Target, uridine kinase from Microbacteriaceae: MMLPPTPRVLFVRQLVSAIRRDSPAGRVVVAVDGGRIGGTGFADDLAAVFREAGADTFRASLAGFHTSRAYRTRLGPETPEGYYRDAYDLVALRRVLLDPFRLGGSAGFQTASFDEARDQPVEARWLTAGPDAVLVVDGEFPLRPALRGDWNASVLLVNVPQTEAYVEDAHPREHATHLVDESDPAQPRWAAR

Starting minibinder, 63 residues: MTEKEFQKEVNKVNMKMIEKYKKMLQKELKENGDKMPESERKEFEKGIKETDELYEKVEKLDQ

Predicted structure:
Amino acid sequence: MMLPPTPRVLFVRQLVSAIRRDSPAGRVVVAVDGGRIGGTGFADDLAAVFREAGADTFRASLAGFHTSRAYRTRLGPETPEGYYRDAYDLVALRRVLLDPFRLGGSAGFQTASFDEARDQPVEARWLTAGPDAVLVVDGEFPLRPALRGDWNASVLLVNVPQTEAYVEDAHPREHATHLVDESDPAQPRWAAR
Amino acid sequence: MTEKEFQKEVNKVNMKMIEKYKKMLQKELKENGDKMPESERKEFEKGIKETDELYEKVEKLDQ
Repeated sequence: MMLPPTPRVLFVRQLVSAIRRDSPAGRVVVAVDGGRIGGTGFADDLAAVFREAGADTFRASLAGFHTSRAYRTRLGPETPEGYYRDAYDLVALRRVLLDPFRLGGSAGFQTASFDEARDQPVEARWLTAGPDAVLVVDGEFPLRPALRGDWNASVLLVNVPQTEAYVEDAHPREHATHLVDESDPAQPRWAAR
Repeated sequence: MTEKEFQKEVNKVNMKMIEKYKKMLQKELKENGDKMPESERKEFEKGIKETDELYEKVEKLDQ
């Protein structure tokens, strides 16, 4: 179904075109950094535009790869630095989602391993995808050094505040491939580096 | 390809998509307009006007 043309849809099409120019063949993994939840709407719209263009497109959130509360508080009350270090299970994220998706072929992948609200693991369905599939992932801290190499493209929503621990360790504004100002959600704009 | 040339190609694609959407709305009005409530018909007419306005805005970006 064709998306209704709005300034937002036109902008997101521009972004999709730029990503496809830079990654013209094969699977594409895109990160959207809008903090914990601020990137979800933009990531949904990005996925919708990829689908409009005919791409087999999958959505995941880093929220689906949180660690348990018990783990995060094992050394005492949670601090901002501890949260940055411990909140996400990067091993599970790579093992069940990023590595198999990027490997391609018939490799199965899952889009979540944990339900933060229930503080419990989840049994997500194993999925497969075609050779030119797109995966769009939103959430916190995707540009941390440990993950920076996993994305074909990354989008930073510069209007969303980031924690000091993340900024000082990861410098997301310097490393994101695309900087977007979404302070007016109806009219997103490119931001200066 | 230069960034300016890339932007022009993106704008051409967007203008084509706007025209395609407009034609869809016009087709719906032509085929089903006499069966629609007036309020629904006015929404299609408003949509067509809005697509024309957006088309002009995109066209001007390539000045």

The site comprises the target's proline-rich N-terminal loop (M2 to T6), the following helix (P7 to R21) and nearby side chains. Binder helix 1 runs along both elements, with its E3 forming a salt bridge to target R21, while helix 2 covers their junction. All structures and changes in binding are computed, not measured. Each candidate derives from the best design so far, the incumbent, and its mutations are carried forward only where stated.

The first candidate carries Q7T/N14R. In the incumbent, Q7 hydrogen-bonds to target Q14, and N14 rests against target L10. The candidate's predicted affinity trails the incumbent's. No reliable bound model emerges, and the effects of the two mutations cannot be separated.

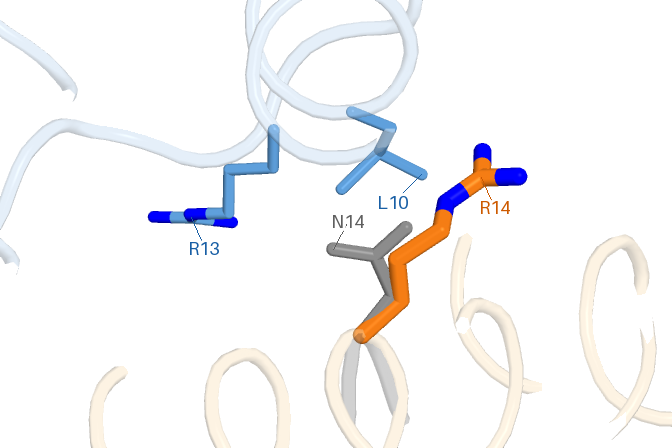
N14R overlaid on the incumbent's pose near target L10 and R13, with the old side chain gray, the new one orange and target residues blue. Here and below, any dashes link polar atoms that lie close in one sampled model; the text counts only contacts that most of the models share.

K20M replaces a helix 1 lysine that touches target M2. It leaves predicted binding about as it is. Methionine keeps that contact, suggesting that either long side chain serves, although binder L54 loses touch with target P7.

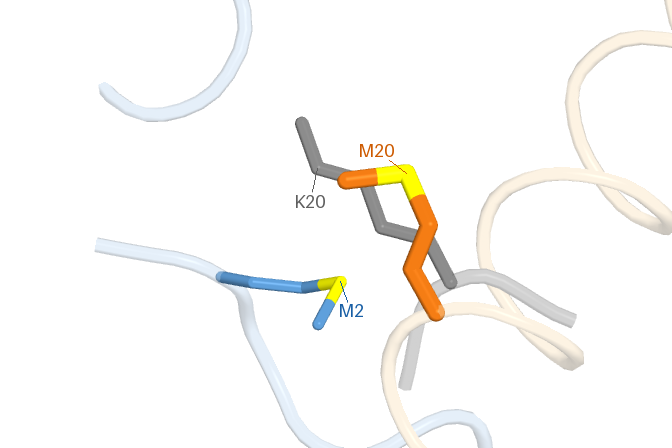
K20M beside target M2.

F6W enlarges the helix 1 ring that lies against target S17, A18 and R21. What follows for modelled binding is impairment. The complex is poorly defined, but the indole may be too large for a surface that accommodates phenylalanine.

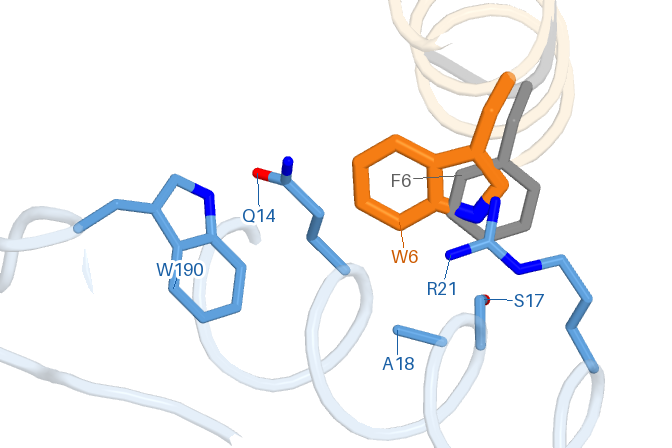
F6W overlaid on the incumbent's pose, with target Q14, S17, A18, R21 and W190.

Binder T51, on helix 2, contacts target P5. With T51W, predicted binding goes down sharply. The new contacts are uncertain; plausibly, tryptophan cannot fit where a small side chain meets the target loop.

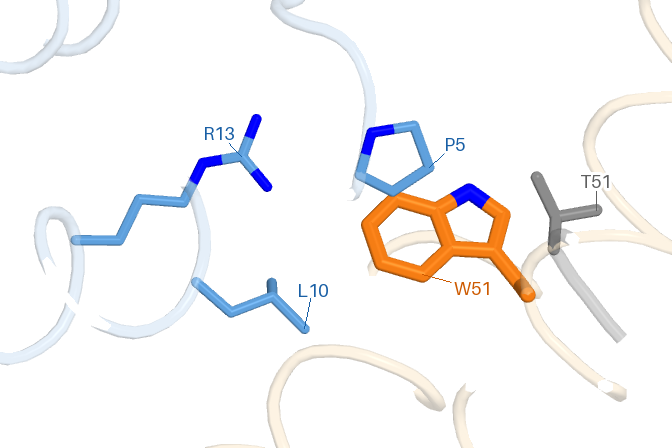
T51W with target P5, L10 and R13.

I18F alters a helix 1 residue that touches both P5 and L10 of the target. The computed outcome is a large decline. No dependable pose is found, though a rigid ring may crowd this hydrophobic junction.

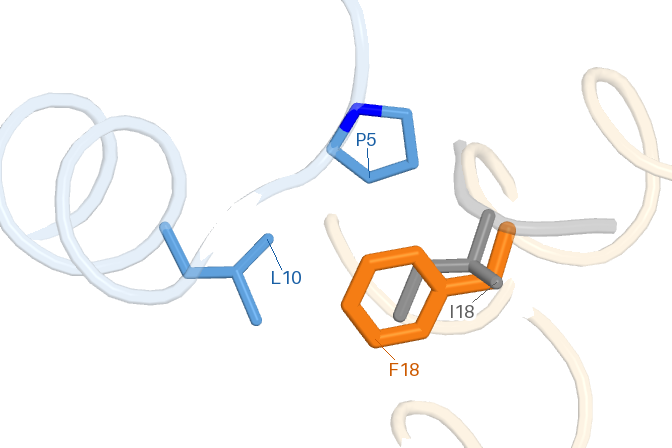
I18F overlaid on the incumbent's pose near target P5 and L10.

I18M/Y21I changes the same isoleucine together with binder Y21, which lies across target M2, P4 and P5. The expected affinity falls far below the incumbent's. The binder cannot be placed reliably, and this pair alone does not show which mutation is responsible.

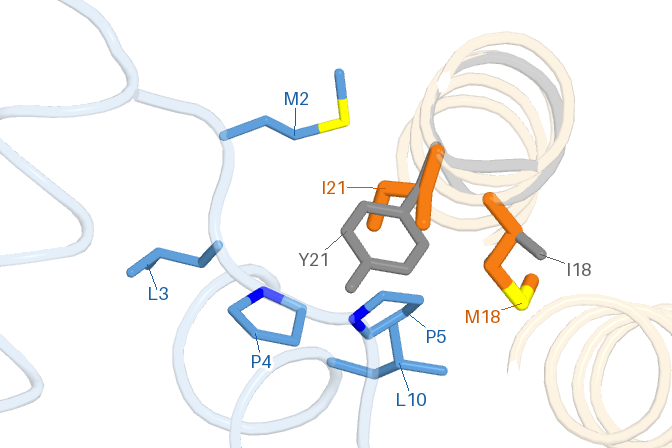
I18M/Y21I overlaid on the incumbent's pose, with target M2 to P5 and L10.

Y21V alone exchanges the ring on target M2, P4 and P5 for a short, branched side chain. Its predicted effect is to weaken binding greatly. The pose is unresolved, but aromatic faces pair well with prolines, and valine probably cannot cover the same surface. Loss of the ring could also account for the preceding result.

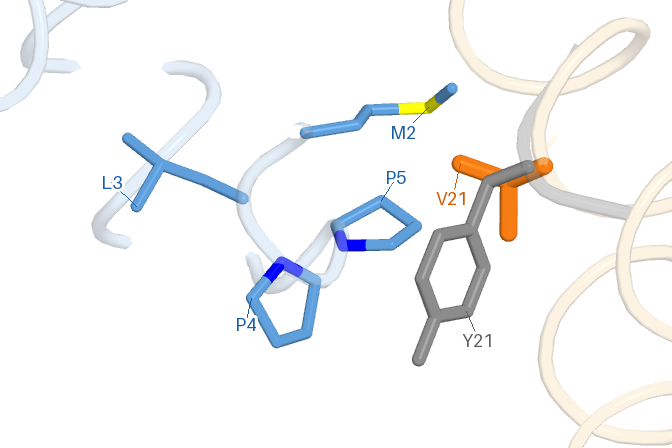
Y21V overlaid on the incumbent's pose beside target M2 to P5.

Q7I removes the helix 1 amide that hydrogen-bonds to target Q14. A large enhancement of modelled binding follows, and this candidate becomes the incumbent. I7 now makes a packing contact with target Q14, which hydrogen-bonds to binder N11 instead. Binder V10 also reaches target S17, and binder N14 gains a hydrogen bond to the backbone of target L10. Giving up one polar contact appears to let the helix seat better over several turns.

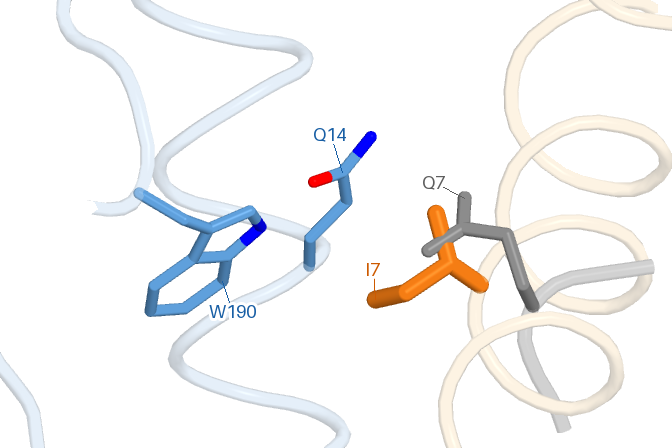
Q7I with target Q14 and W190.

Y21F removes only the hydroxyl from the binder ring on target M2, P4 and P5. Predicted binding goes down. Phenylalanine touches the same residues, so the contacts do not explain the loss, but a ring alone evidently does not match tyrosine.

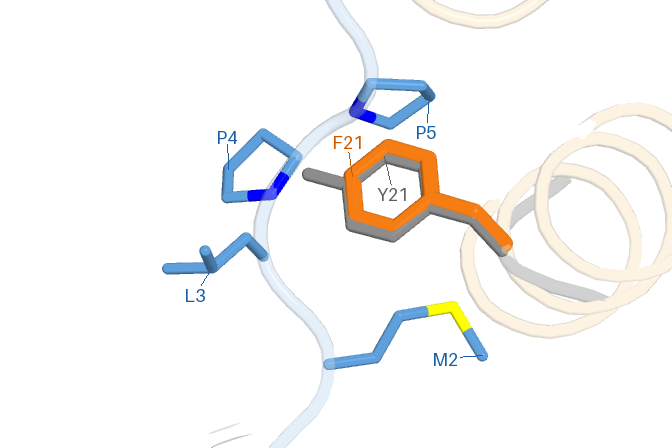
Y21F beside target M2 to P5.

N14Y/L54Y alters both binder helices. N14 lies against target L10 and R13, hydrogen-bonding to the L10 backbone and to R13, while L54 nestles against target P5, T6, P7 and L10. The computed outcome is a steep decline. Without a trustworthy pose, lost hydrogen bonds and crowding by either tyrosine all remain possible causes.

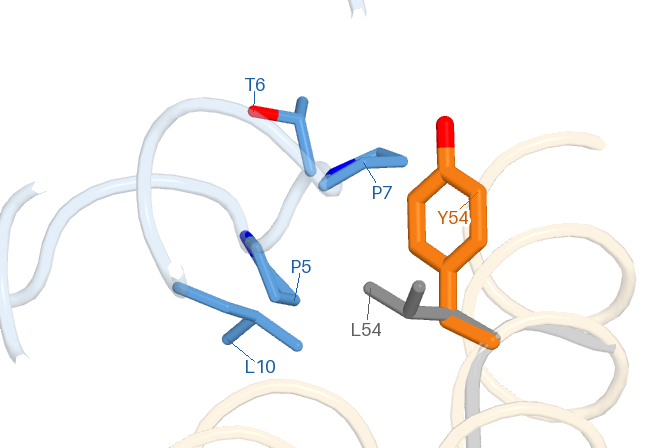
L54Y overlaid on the incumbent's pose, with target P5, T6, P7 and L10.

N14L/I18L replaces the same hydrogen-bonding asparagine and shifts the branch point of the side chain on target P5 and L10. Predicted affinity trails the incumbent's by a wide margin. The bound arrangement is uncertain. Leucine cannot reproduce the asparagine's side-chain hydrogen bonds, although the altered shape at binder position 18 may also contribute.

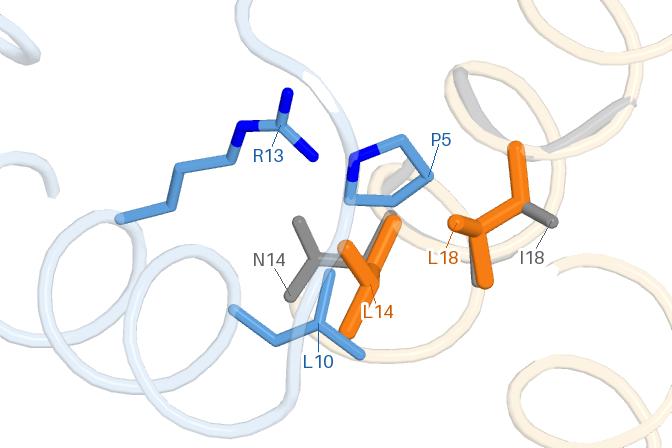
N14L/I18L overlaid on the incumbent's pose near target P5, L10 and R13.

E19L/F44T changes residues on binder helices 1 and 2, neither in sustained contact with the target. The pair strengthens predicted binding and joins Q7I in the incumbent. Neither new residue engages the target consistently, so direct contacts do not explain the gain. An effect on the binder's own fold is possible, but cannot be assigned to either mutation.

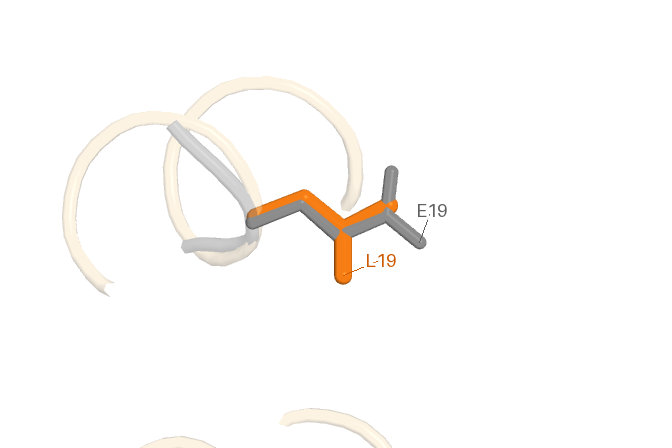
E19L, with no target residue close enough to draw.

N32H alters a helix 1 residue that has no persistent partner on the target. Essentially no net effect on computed binding follows. Histidine likewise finds no partner, consistent with a position outside the interface, and a contact between binder M17 and target M2 lapses without evident cost.

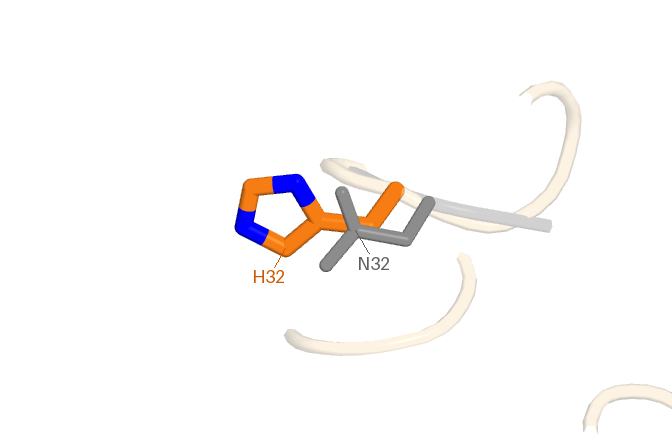
N32H, with no target residue in drawing range.

I7N puts an amide in place of the binder isoleucine lying against target Q14. Predicted binding drops steeply. N7 hydrogen-bonds to target Q14, as the original glutamine does, and the accompanying gains of Q7I vanish: binder V10 leaves target S17, and binder N11 and N14 lose their bonds to target Q14 and the L10 backbone, respectively. This reversal supports the inference that an amide here competes with a better arrangement along the helix.

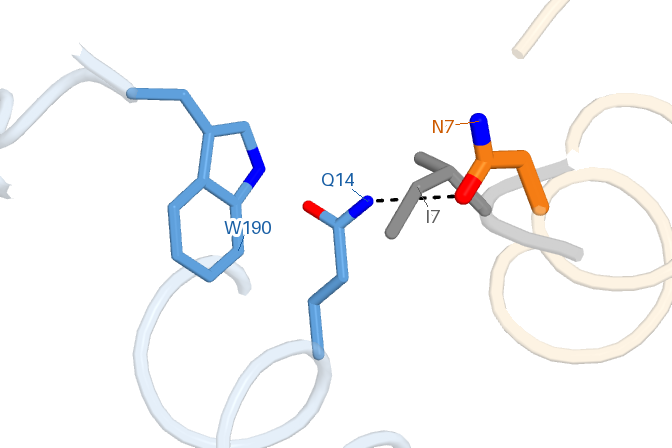
I7N with target Q14 and W190.

T51W is now made in the Q7I/E19L/F44T background, where the threonine still touches target P5. The modelled outcome is again a large decline. The pose remains undefined, but the same result in two backgrounds suggests a local lack of room.

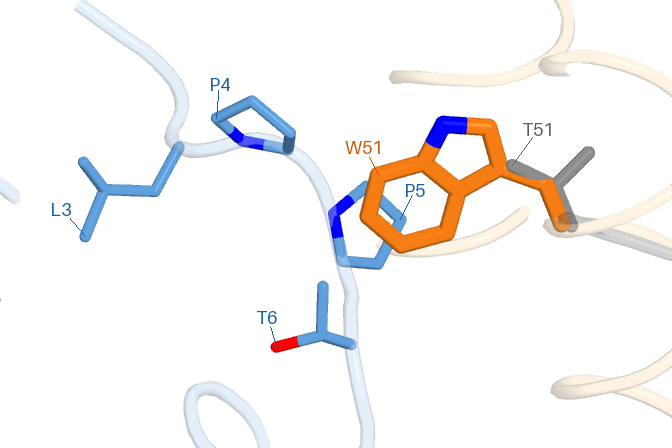
T51W overlaid on the incumbent's pose beside target L3 to T6.

F6A/Y21L removes two binder rings, one on target S17, A18 and R21 and the other on target M2, P4 and P5. The expected affinity falls far short of the incumbent's. No convincing complex is obtained. Packing is probably lost at both ends of the site, in unknown proportions.

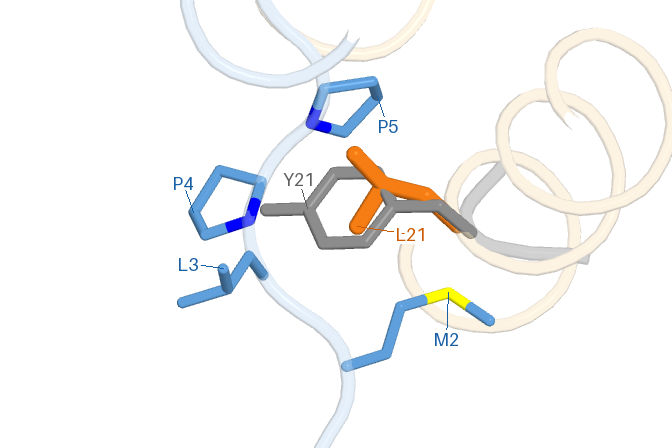
Y21L overlaid on the incumbent's pose beside target M2 to P5.

I18M, this time with Y21 intact, replaces the binder isoleucine on target P5 and L10. It strengthens predicted binding and is retained. Methionine touches the same two residues, while binder M17 loses contact with target M2. A flexible, unbranched chain may fit this junction better than isoleucine or phenylalanine. The result points to Y21I as the liability in I18M/Y21I, although the backgrounds differ.

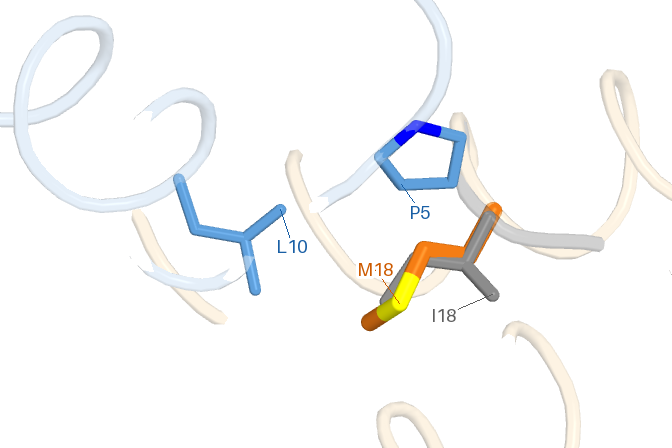
I18M with target P5 and L10.

The best design of the series carries Q7I/I18M/E19L/F44T. It has a confidently modelled interface and is predicted to bind far better than the starting design.

Final sequence: MTEKEFIKEVNKVNMKMMLKYKKMLQKELKENGDKMPESERKETEKGIKETDELYEKVEKLDQ

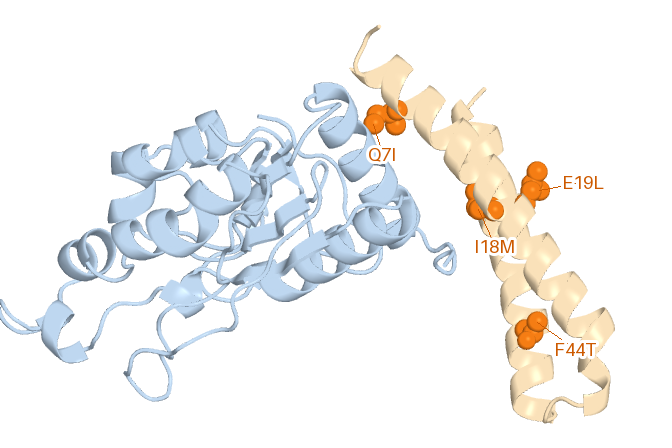
The final complex, with the target pale blue, the binder pale orange and the side chains of Q7I/I18M/E19L/F44T as orange spheres.

Along the target helix, the predictions favor nonpolar packing next to well-placed hydrogen bonds. Binder position 6 prefers phenylalanine to tryptophan against target S17, A18 and R21. Position 7 prefers isoleucine, which in the final model touches target Q14 and W190, to either amide. The hydrogen bonds come instead from binder N11, to target Q14, and binder N14, to target R13 and the L10 backbone. Every candidate replacing N14 fares worse, though none changes it alone. Binder E3 and V10 add a salt bridge and packing but, like N11, are not varied.

At the target loop, the predictions favor tyrosine at binder position 21, methionine at 18 and the small threonine at 51. Leucine is the supported choice at 54, with tyrosine tested only in a pair. Position 20 accepts lysine or methionine, and E19L/F44T is favored jointly, away from the direct contacts. The changes to avoid are an amide at binder position 7, phenylalanine at 18, tryptophan at 6 or 51, and loss of either the ring or the hydroxyl of Y21.